# Supplementary Note: Sequential Substitutions in a Nanobody Against a DUF4139 Domain-Containing Protein

The target is a DUF4139 domain-containing protein from an unclassified *Chryseobacterium*; the sequence shown may be one domain of it.

Target sequence: MNDKANEKFFSSYQEKTFTYDLIIHNNKKEVITIDIKDQIPLSKDESIKIELLQSDNADVDKEKGFLSWNVKISPSETKKFRVSYKVRYPKDFSLSNLK

Starting nanobody, the first template: QVQLVESGGGLVQPGGSLRLSCAASGSVVSILSAGWYRQAPGKQRELVAHIFISGITLYADSVKGRFTISRDNAKNTVYLQMNSLKPEDTAVYYCNEQHNDYYDSSDSRGSIYDSWGQGTQVTVSS

Here is the predicted structure of the unmutated complex.
């Protein structure tokens, strides 16, 4: 029993990191204030773990996987918010890629 | 509350196909993630396929290339298309969903629900 647990611990998991950018440009001649919302994956399956790695100062609701930013963007300014998260999953599984 | 209604199971010959459906009823705004699990007699329930809100999918290697998980957000329904079925696929299949019910037209503070179906039998007889 303990040998099986040790084997699972050392060789049971794979990880894949997903990274994307939310890019917003203000085409108006005035400062805008906007709420930006996004959601990362969540799962209650105990073999799947989601870890937020980067959210560029988002307010995070870890239970619901919600990210939010309330931001001011100056005229002609572009702001970028990078989101990165890691998915840990069992080694006998295959995880798709996003394009 | 939300109920999950599974359908599409049955008896099929090896090499055949079945399409399982998991329809959510009640106050569902979106399916945040979903999975299909199976349990054969005397075995532990195992994950077969999982789909995340982002569209990322996860498959057990034993079903990859034969099974496809998908969802139709307009119908709040998750599917498992099962092709090239084998006797070892015989099991009770369960759907599991995490979903929300944010129903306030001006401001939503709803809940996230973790729901399970009752299961549907898939039997692949040789």
């Amino acid at each position: 029993m303990n040998d099986k647990a040790n084997e699972k611990f050392f060789s049971s998991y794979q990880e894949k990191t997903f990274t994307y950018d939310l890019i917003i440009h203000n085409n108006k001649k005035e400062v805008i204030t906007i709420d930006i919302k996004d959601q990362i994956p969540l799962s209650k399956d105990e073999s799947i773990k989601i870890e937020l790695l980067q959210s560029d100062n988002a307010d995070v609701d870890k239970e619901k996987g919600f990210l939010s930013w309330n931001v001011k963007i100056s005229p002609s300014e572009t702001k970028k918010f990078r989101v990165s998260y890691k998915v840990r999953y069992p080694k006998d599984f295959s995880l798709s890629n996003l394009k | 509350q939300v109920q999950l209604v599974e359908s599409g199971g049955g008896l099929v010959q090896p090499g055949g196909s079945l399409r399982l459906s998991c329809a959510a009823s009640g106050s569902v705004v979106s399916i945040l993630s979903a999975g299909w699990y199976r349990q054969a007699p005397g075995k532990q329930r195992e994950l077969v396929a999982h789909i995340f809100i982002s569209g990322i999918t996860l498959y057990a290697d034993s079903v990859k290339g034969r099974f496809t998980i998908s969802r139709d957000n307009a119908k709040n329904t998750v599917y498992l298309q099962m092709n090239s079925l084998k006797p070892e696929d015989t099991a009770v299949y369960y759907c599991n969903e995490q979903h929300n019910d944010y129903y306030d037209s001006s401001d939503s503070r709803g809940s996230i629900y973790d729901s399970w179906g009752q299961g549907t039998q898939v039997t692949v007889s040789s």

Structures and outcomes alike are computed predictions, judged at the modelled interface, and not measurements. Residues are numbered sequentially along each chain shown.

## I53H and Q98L

This variant combines I to H at position 53, in CDR2, with Q to L at position 98, in CDR3. In the template, I53 lies against target Q39, and Q98 against target L42 and K44.

In the I53H, Q98L variant, recognition of the target is predicted to be better, and both substitutions enter the template. The H53 side chain hydrogen-bonds to the backbone of Q39 and also meets I40 and P41. L98 keeps the contacts with L42 and K44. A plausible reason is that histidine adds polar bonding at Q39 while leucine suits the greasy side chain of L42, but the two effects are not separated.

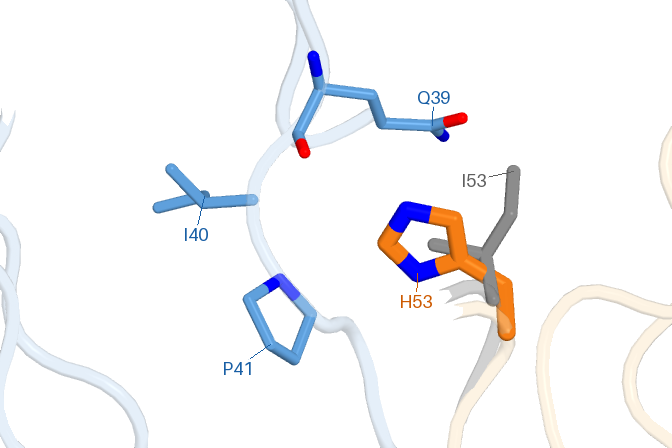
Close-up of I53H with target residues Q39, I40 and P41; the old side chain is gray, the new one orange and the target's residues blue. In every panel, a dashed line is a polar contact in that particular model; the text counts only contacts that most of the models share.

## F52S and L98V

Here F becomes S at position 52, in CDR2, and L becomes V at position 98. F52 touches target P41, L42, I48 and I50, a largely hydrophobic group, while L98 covers L42 and K44.

With F52S and L98V, the binder is expected to bind far less tightly, and the template stays as it was. The model does not settle on a reliable placement, so no new contacts can be described. Serine is small and polar, and probably cannot fill the space of an aromatic ring; how much the shorter V98 contributes is unknown.

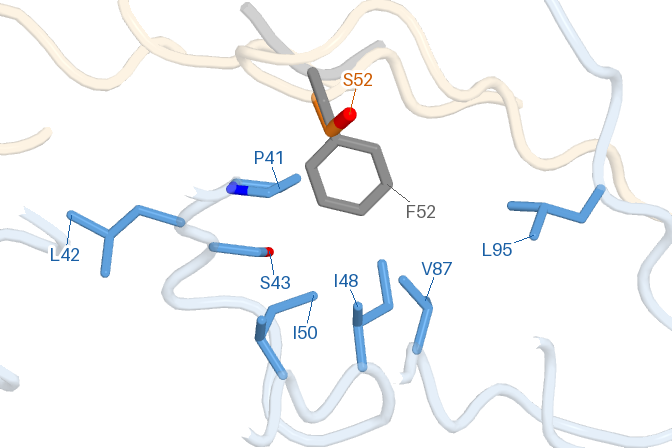
Close-up of F52S, laid onto the earlier design's pose, with target residues P41, L42, S43, I48, I50, V87 and L95.

## H53I and S106E

This variant returns position 53 from H to I and changes S to E at position 106, in CDR3. H53 bonds to the backbone of target Q39 and lies against Q39, I40 and P41; S106 only grazes target K37.

The predicted classification is affinity-neutral, and the template is retained. I53 makes just a glancing contact with Q39, E106 finds no lasting partner on the target, and binder D114 loses its contact with target K44. The contacts alone would suggest a loss, so they do not explain the neutral result.

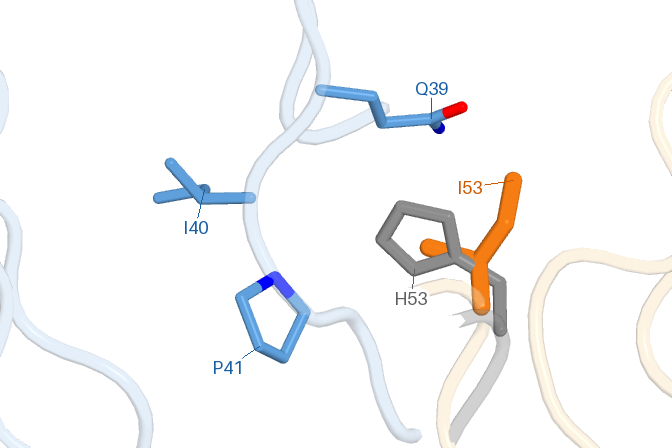
Close-up of H53I with target residues Q39, I40 and P41.

## H53I and L58R

H to I at position 53 appears again, now with L to R at position 58, also in CDR2. H53 has the Q39 contacts already described, and L58 sits among target I48, Y89, F93 and L95.

In the H53I, L58R variant, recognition of the target is predicted to be much poorer, and neither substitution is kept. No dependable pose emerges. H53I was neutral beside S106E, so L58R is the likelier cause: a charged arginine is poorly matched to a hydrophobic, aromatic surrounding.

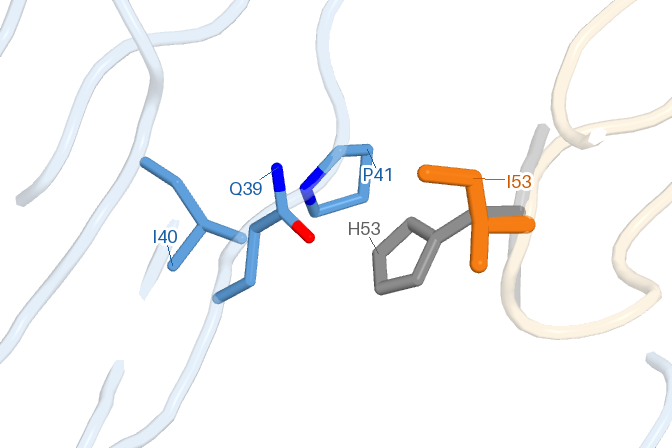
Close-up of H53I, laid onto the earlier design's pose, with target residues Q39, I40 and P41.

## S30R and S54T

S becomes R at position 30, in CDR1, and S becomes T at position 54, in CDR2. S30 has no lasting contact with the target; S54 just reaches P41 and L98.

With S30R and S54T, the binder is expected to bind more tightly, and both substitutions join the template. R30 hydrogen-bonds to target Q39, and T54 rests more firmly against P41. Nearby, F52 gains contact with S43, and I56 with Y85 and N97, while D114 again loses K44. The longer, polar arginine can probably reach Q39 where serine could not, though the share owed to T54 is unresolved.

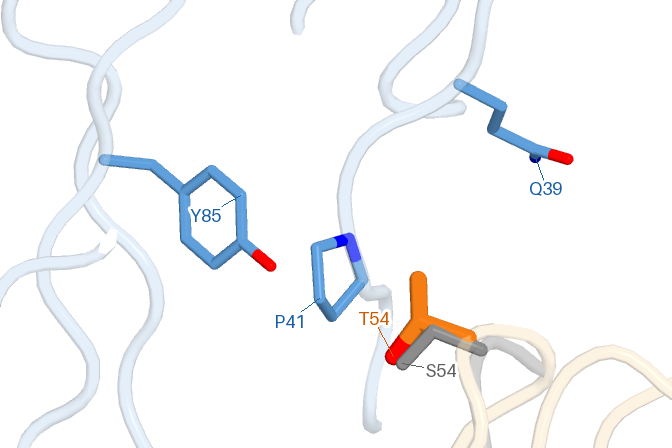
Close-up of S54T with target residues Q39, P41 and Y85.

## G55S and L58R

G to S at position 55, in CDR2, is paired with L to R at position 58. G55 brushes target S96 and L98, while L58 is held against I48, Y89 and L95.

The predicted classification is strongly affinity-reducing, and the template does not change. Once more the binder has no trustworthy placement. The likely reason is again the charge of R58 in a hydrophobic setting, since L58R is common to two such losses; a contribution from S55 cannot be excluded.

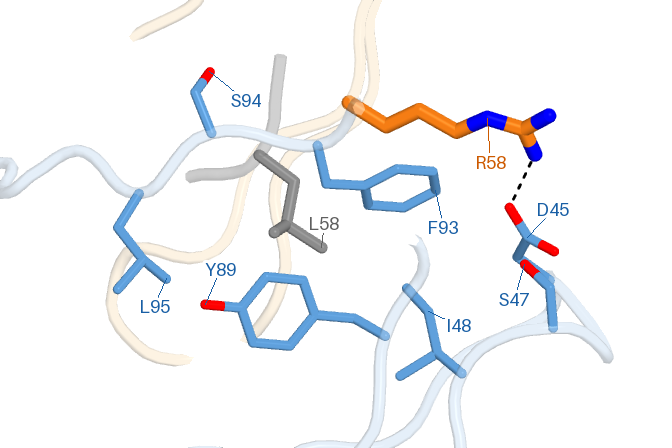
Close-up of L58R with target residues D45, S47, I48, Y89, F93, S94 and L95.

## S108P and S111D

Two CDR3 positions change: S to P at 108 and S to D at 111. Neither serine holds a steady contact with the target.

In the S108P, S111D variant, recognition of the target is predicted to be intact, neither better nor worse, and the template stands. P108 now lies against target F66, and D111 approaches K64. Elsewhere, Y37 gains contact with D45 and the T57 side chain bonds to the backbone of S96, but F52 loses I48 and I56 loses Y85. These gains and losses may offset one another.

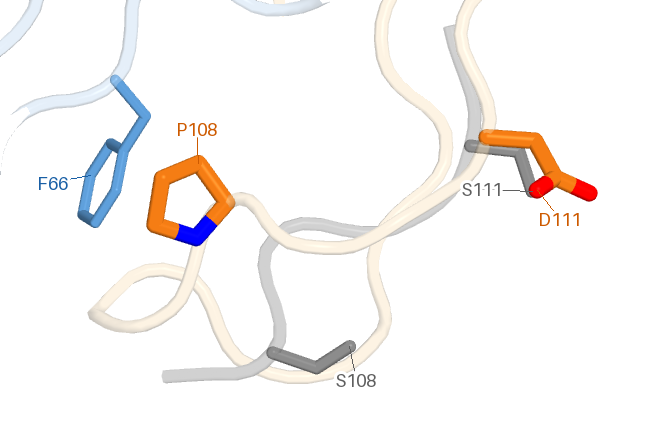
Close-up of S108P and S111D, with the old binder laid onto the new pose, and target residue F66.

## S108P and I112V

S to P at position 108 is now combined with I to V at position 112, also in CDR3. S108 is without a steady partner, and I112 rests on target K64.

With S108P and I112V, the binder is expected to bind just as tightly, so the template is not replaced. P108 finds no lasting contact this time, V112 keeps K64, and F52 loses I48. Valine is only slightly smaller than isoleucine and equally nonpolar, which probably explains why it serves as well.

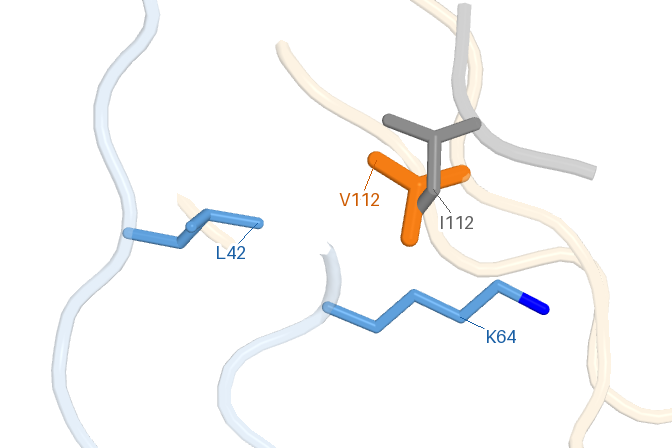
Close-up of I112V with target residues L42 and K64.

## S33A and S108P

S to A at position 33, in CDR1, accompanies S to P at position 108. The S33 side chain hydrogen-bonds to the backbone of target L42; S108 makes no steady contact.

The predicted classification is affinity-neutral, and the template carries on unchanged. A33 merely skims L42, P108 remains without a lasting partner, and H50 loses its hydrogen bond to S43. Alanine cannot form the side-chain bond that serine made, so that bond appears dispensable here, though the contacts do not show what compensates for it.

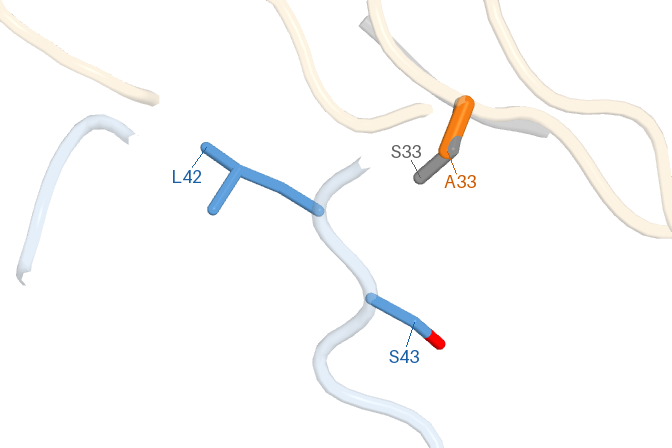
Close-up of S33A with target residues L42 and S43.

## S111D and I112V

Neighbouring CDR3 residues change together: S to D at position 111 and I to V at position 112. S111 has no steady target contact, and I112 rests on target K64.

In the S111D, I112V variant, recognition of the target is predicted to be intact, and the template is kept. D111 comes only marginally into contact with K64, while V112 preserves the old contact. Opposite charges at D111 and K64 could attract, but so slight a contact probably adds little.

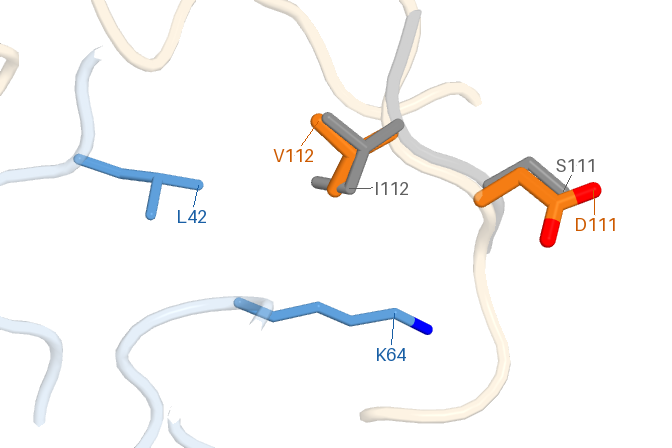
Close-up of I112V and S111D with target residues L42 and K64.

## T57A and R109Y

T becomes A at position 57, in CDR2, and R becomes Y at position 109, in CDR3. T57 pairs backbone to backbone with target S96. R109 forms a salt bridge with target D61 and lies against F66.

With T57A and R109Y, the binder is expected to bind just as tightly, and the template holds. A57 keeps the backbone pairing, and Y109 keeps F66 but gives up the salt bridge. F52 gains V87 and Y59 gains S96, while contacts from F52 to S43, T54 to P41 and I56 to Y85 disappear. The aromatic ring of tyrosine plausibly suits F66 well enough to offset the lost charge pair.

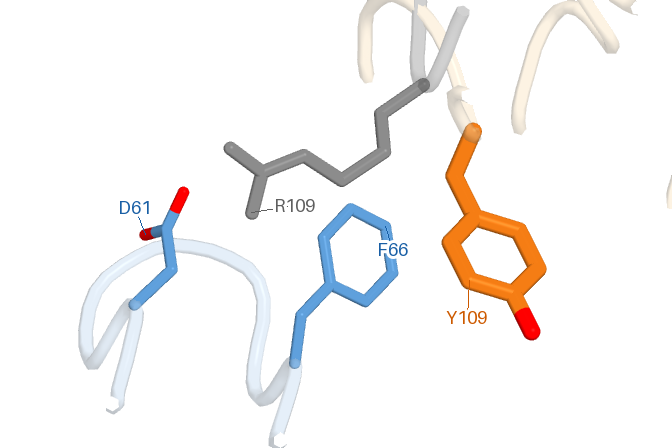
Close-up of R109Y with target residues D61 and F66.

## L58Y and Y59R

Adjacent CDR2 residues change: L to Y at position 58 and Y to R at position 59. L58 touches target I48, Y89 and L95, and Y59 pairs backbone to backbone with target S94.

The predicted classification is strongly affinity-reducing, and the template remains. The model offers no reliable pose. Tyrosine is bulkier and more polar than leucine and may not fit the same space, but Y59R could equally be responsible.

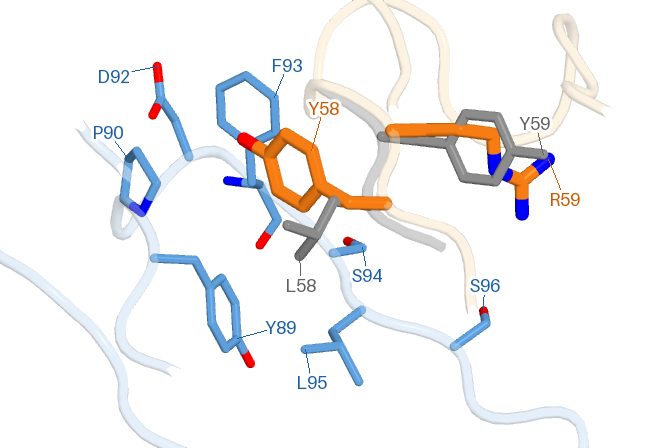
Close-up of L58Y and Y59R, laid onto the earlier design's pose, with target residues Y89, P90, D92, F93, S94, L95 and S96.

## S33M and R109I

S to M at position 33 is joined by R to I at position 109. S33 bonds through its side chain to the backbone of target L42; R109 pairs with target D61 and touches F66.

In the S33M, R109I variant, recognition of the target is predicted to be much poorer, and the template is unaltered. No dependable placement results. Loss of the S33 bond or of the R109 salt bridge is not a sufficient explanation, because S33A and R109Y each sat in neutral variants. The bulk of methionine is one possible cause, but the contacts do not settle it.

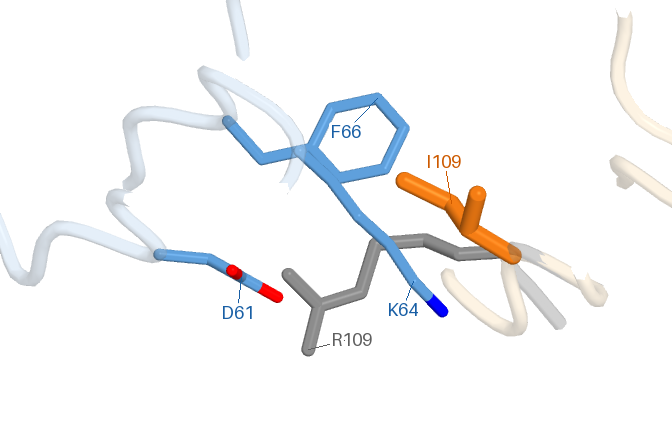
Close-up of R109I, laid onto the earlier design's pose, with target residues D61, K64 and F66.

## H53T and I56G

Two CDR2 positions change: H to T at 53 and I to G at 56. H53 bonds to the backbone of target Q39, and I56 reaches F18, Y85, L95 and N97.

With H53T and I56G, the binder is expected to bind less tightly, and neither substitution is adopted. T53 bonds instead to the backbone of I40 and L42, while G56 only skims S96, N97 and L98. The hydrogen bonds from R30 to Q39 and from S33 to L42 are also lost. Glycine has no side chain to replace the hydrophobic contacts of I56, which probably matters, though T53 is not tested separately.

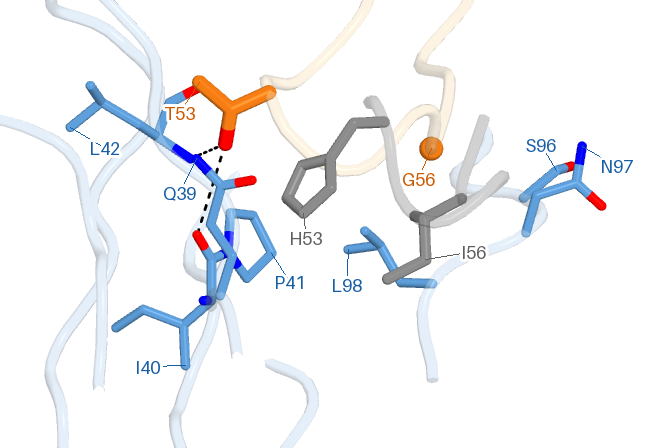
Close-up of I56G and H53T with target residues Q39, I40, P41, L42, S96, N97 and L98.

## F52R and Y59F

F becomes R at position 52 and Y becomes F at position 59, both in CDR2. F52 spans target P41, L42, S43, I48 and I50; Y59 pairs through its backbone with S94.

The predicted classification is strongly affinity-reducing, and the template is left as it is. The binder again lacks a credible pose. Replacing an aromatic ring with a charged chain among hydrophobic residues is the probable reason, although Y59F is not isolated.

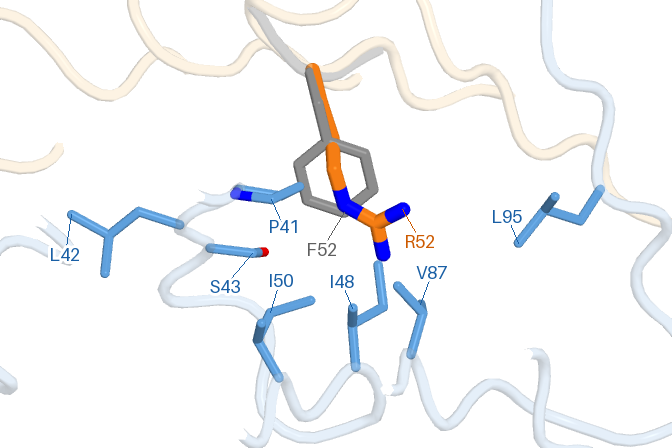
Close-up of F52R, laid onto the earlier design's pose, with target residues P41, L42, S43, I48, I50, V87 and L95.

## H53I and L98Q

H to I at position 53 and L to Q at position 98 together restore the starting residues at both positions. H53 bonds to the backbone of target Q39, and L98 covers L42, S43 and K44.

In the H53I, L98Q variant, recognition of the target is predicted to be poorer, and the template keeps H53 and L98. I53 still touches Q39 but lacks the hydrogen bond, and Q98 retains L42 and K44 but not S43. F52 loses I50, despite small new contacts from L32, T54 and L58. Polar glutamine is probably a weaker match for L42 than leucine, though the two reversions are not separated.

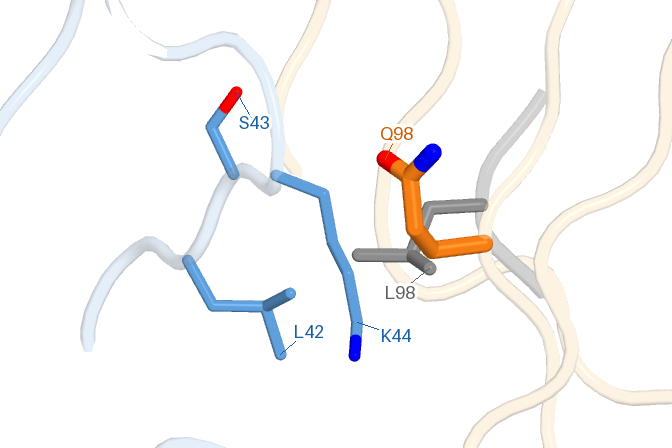
Close-up of L98Q with target residues L42, S43 and K44.

## Final design

The best design overall is the template carrying S30R, I53H, S54T and Q98L. It is predicted to be far better than the starting nanobody, with a confidently modelled interface.

Final sequence: QVQLVESGGGLVQPGGSLRLSCAASGSVVRILSAGWYRQAPGKQRELVAHIFHTGITLYADSVKGRFTISRDNAKNTVYLQMNSLKPEDTAVYYCNELHNDYYDSSDSRGSIYDSWGQGTQVTVSS

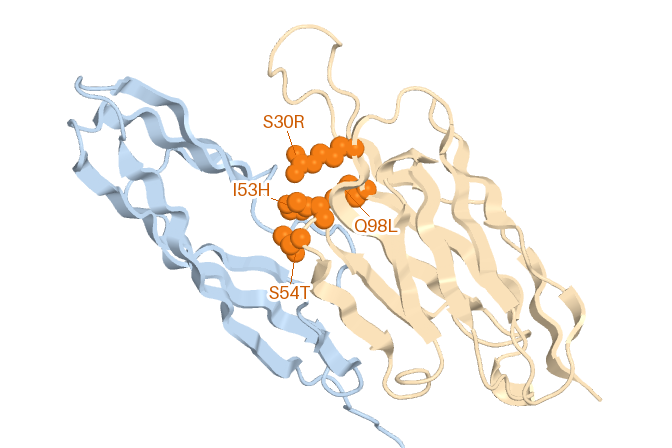
The whole final complex, with the target pale blue, the binder pale orange and the side chains that differ from the start shown as orange spheres.

## What this target wants from a binder

The predictions favor a hydrophobic CDR2 at the centre of the interface. Position 58 calls for leucine against target I48, Y89 and L95: both variants with arginine and the one with tyrosine fall far behind, though always with a second substitution present. Position 52 calls for a large aromatic residue against P41, L42, I48 and I50, and both serine and arginine accompany large losses. Position 56 appears to want a hydrophobic side chain near F18, Y85 and L95, not glycine.

Alongside these contacts, the backbones of binder residues 57, 59 and 61 pair with target S96, S94 and D92. Alanine is tolerated at position 57, where the pairing survives; the changes at position 59 occur only in failing pairs, so its needs remain open.

Around Q39, polar reach seems useful: arginine at position 30 and histidine at 53 both belong to improving pairs. Histidine is not strictly required, since isoleucine is neutral in one variant. Threonine at position 54 is favored only as part of its pair. In CDR3, leucine at position 98 is the best-supported choice beside L42. Position 109 accepts arginine or tyrosine near F66, while isoleucine appears only in a failing pair.

Serine or alanine serves at position 33, and methionine is best avoided until tested alone. Proline at 108, aspartate at 111 and valine at 112 are tolerated without predicted gain. Above all, the predictions advise against placing charge or losing bulk in the hydrophobic centre of CDR2.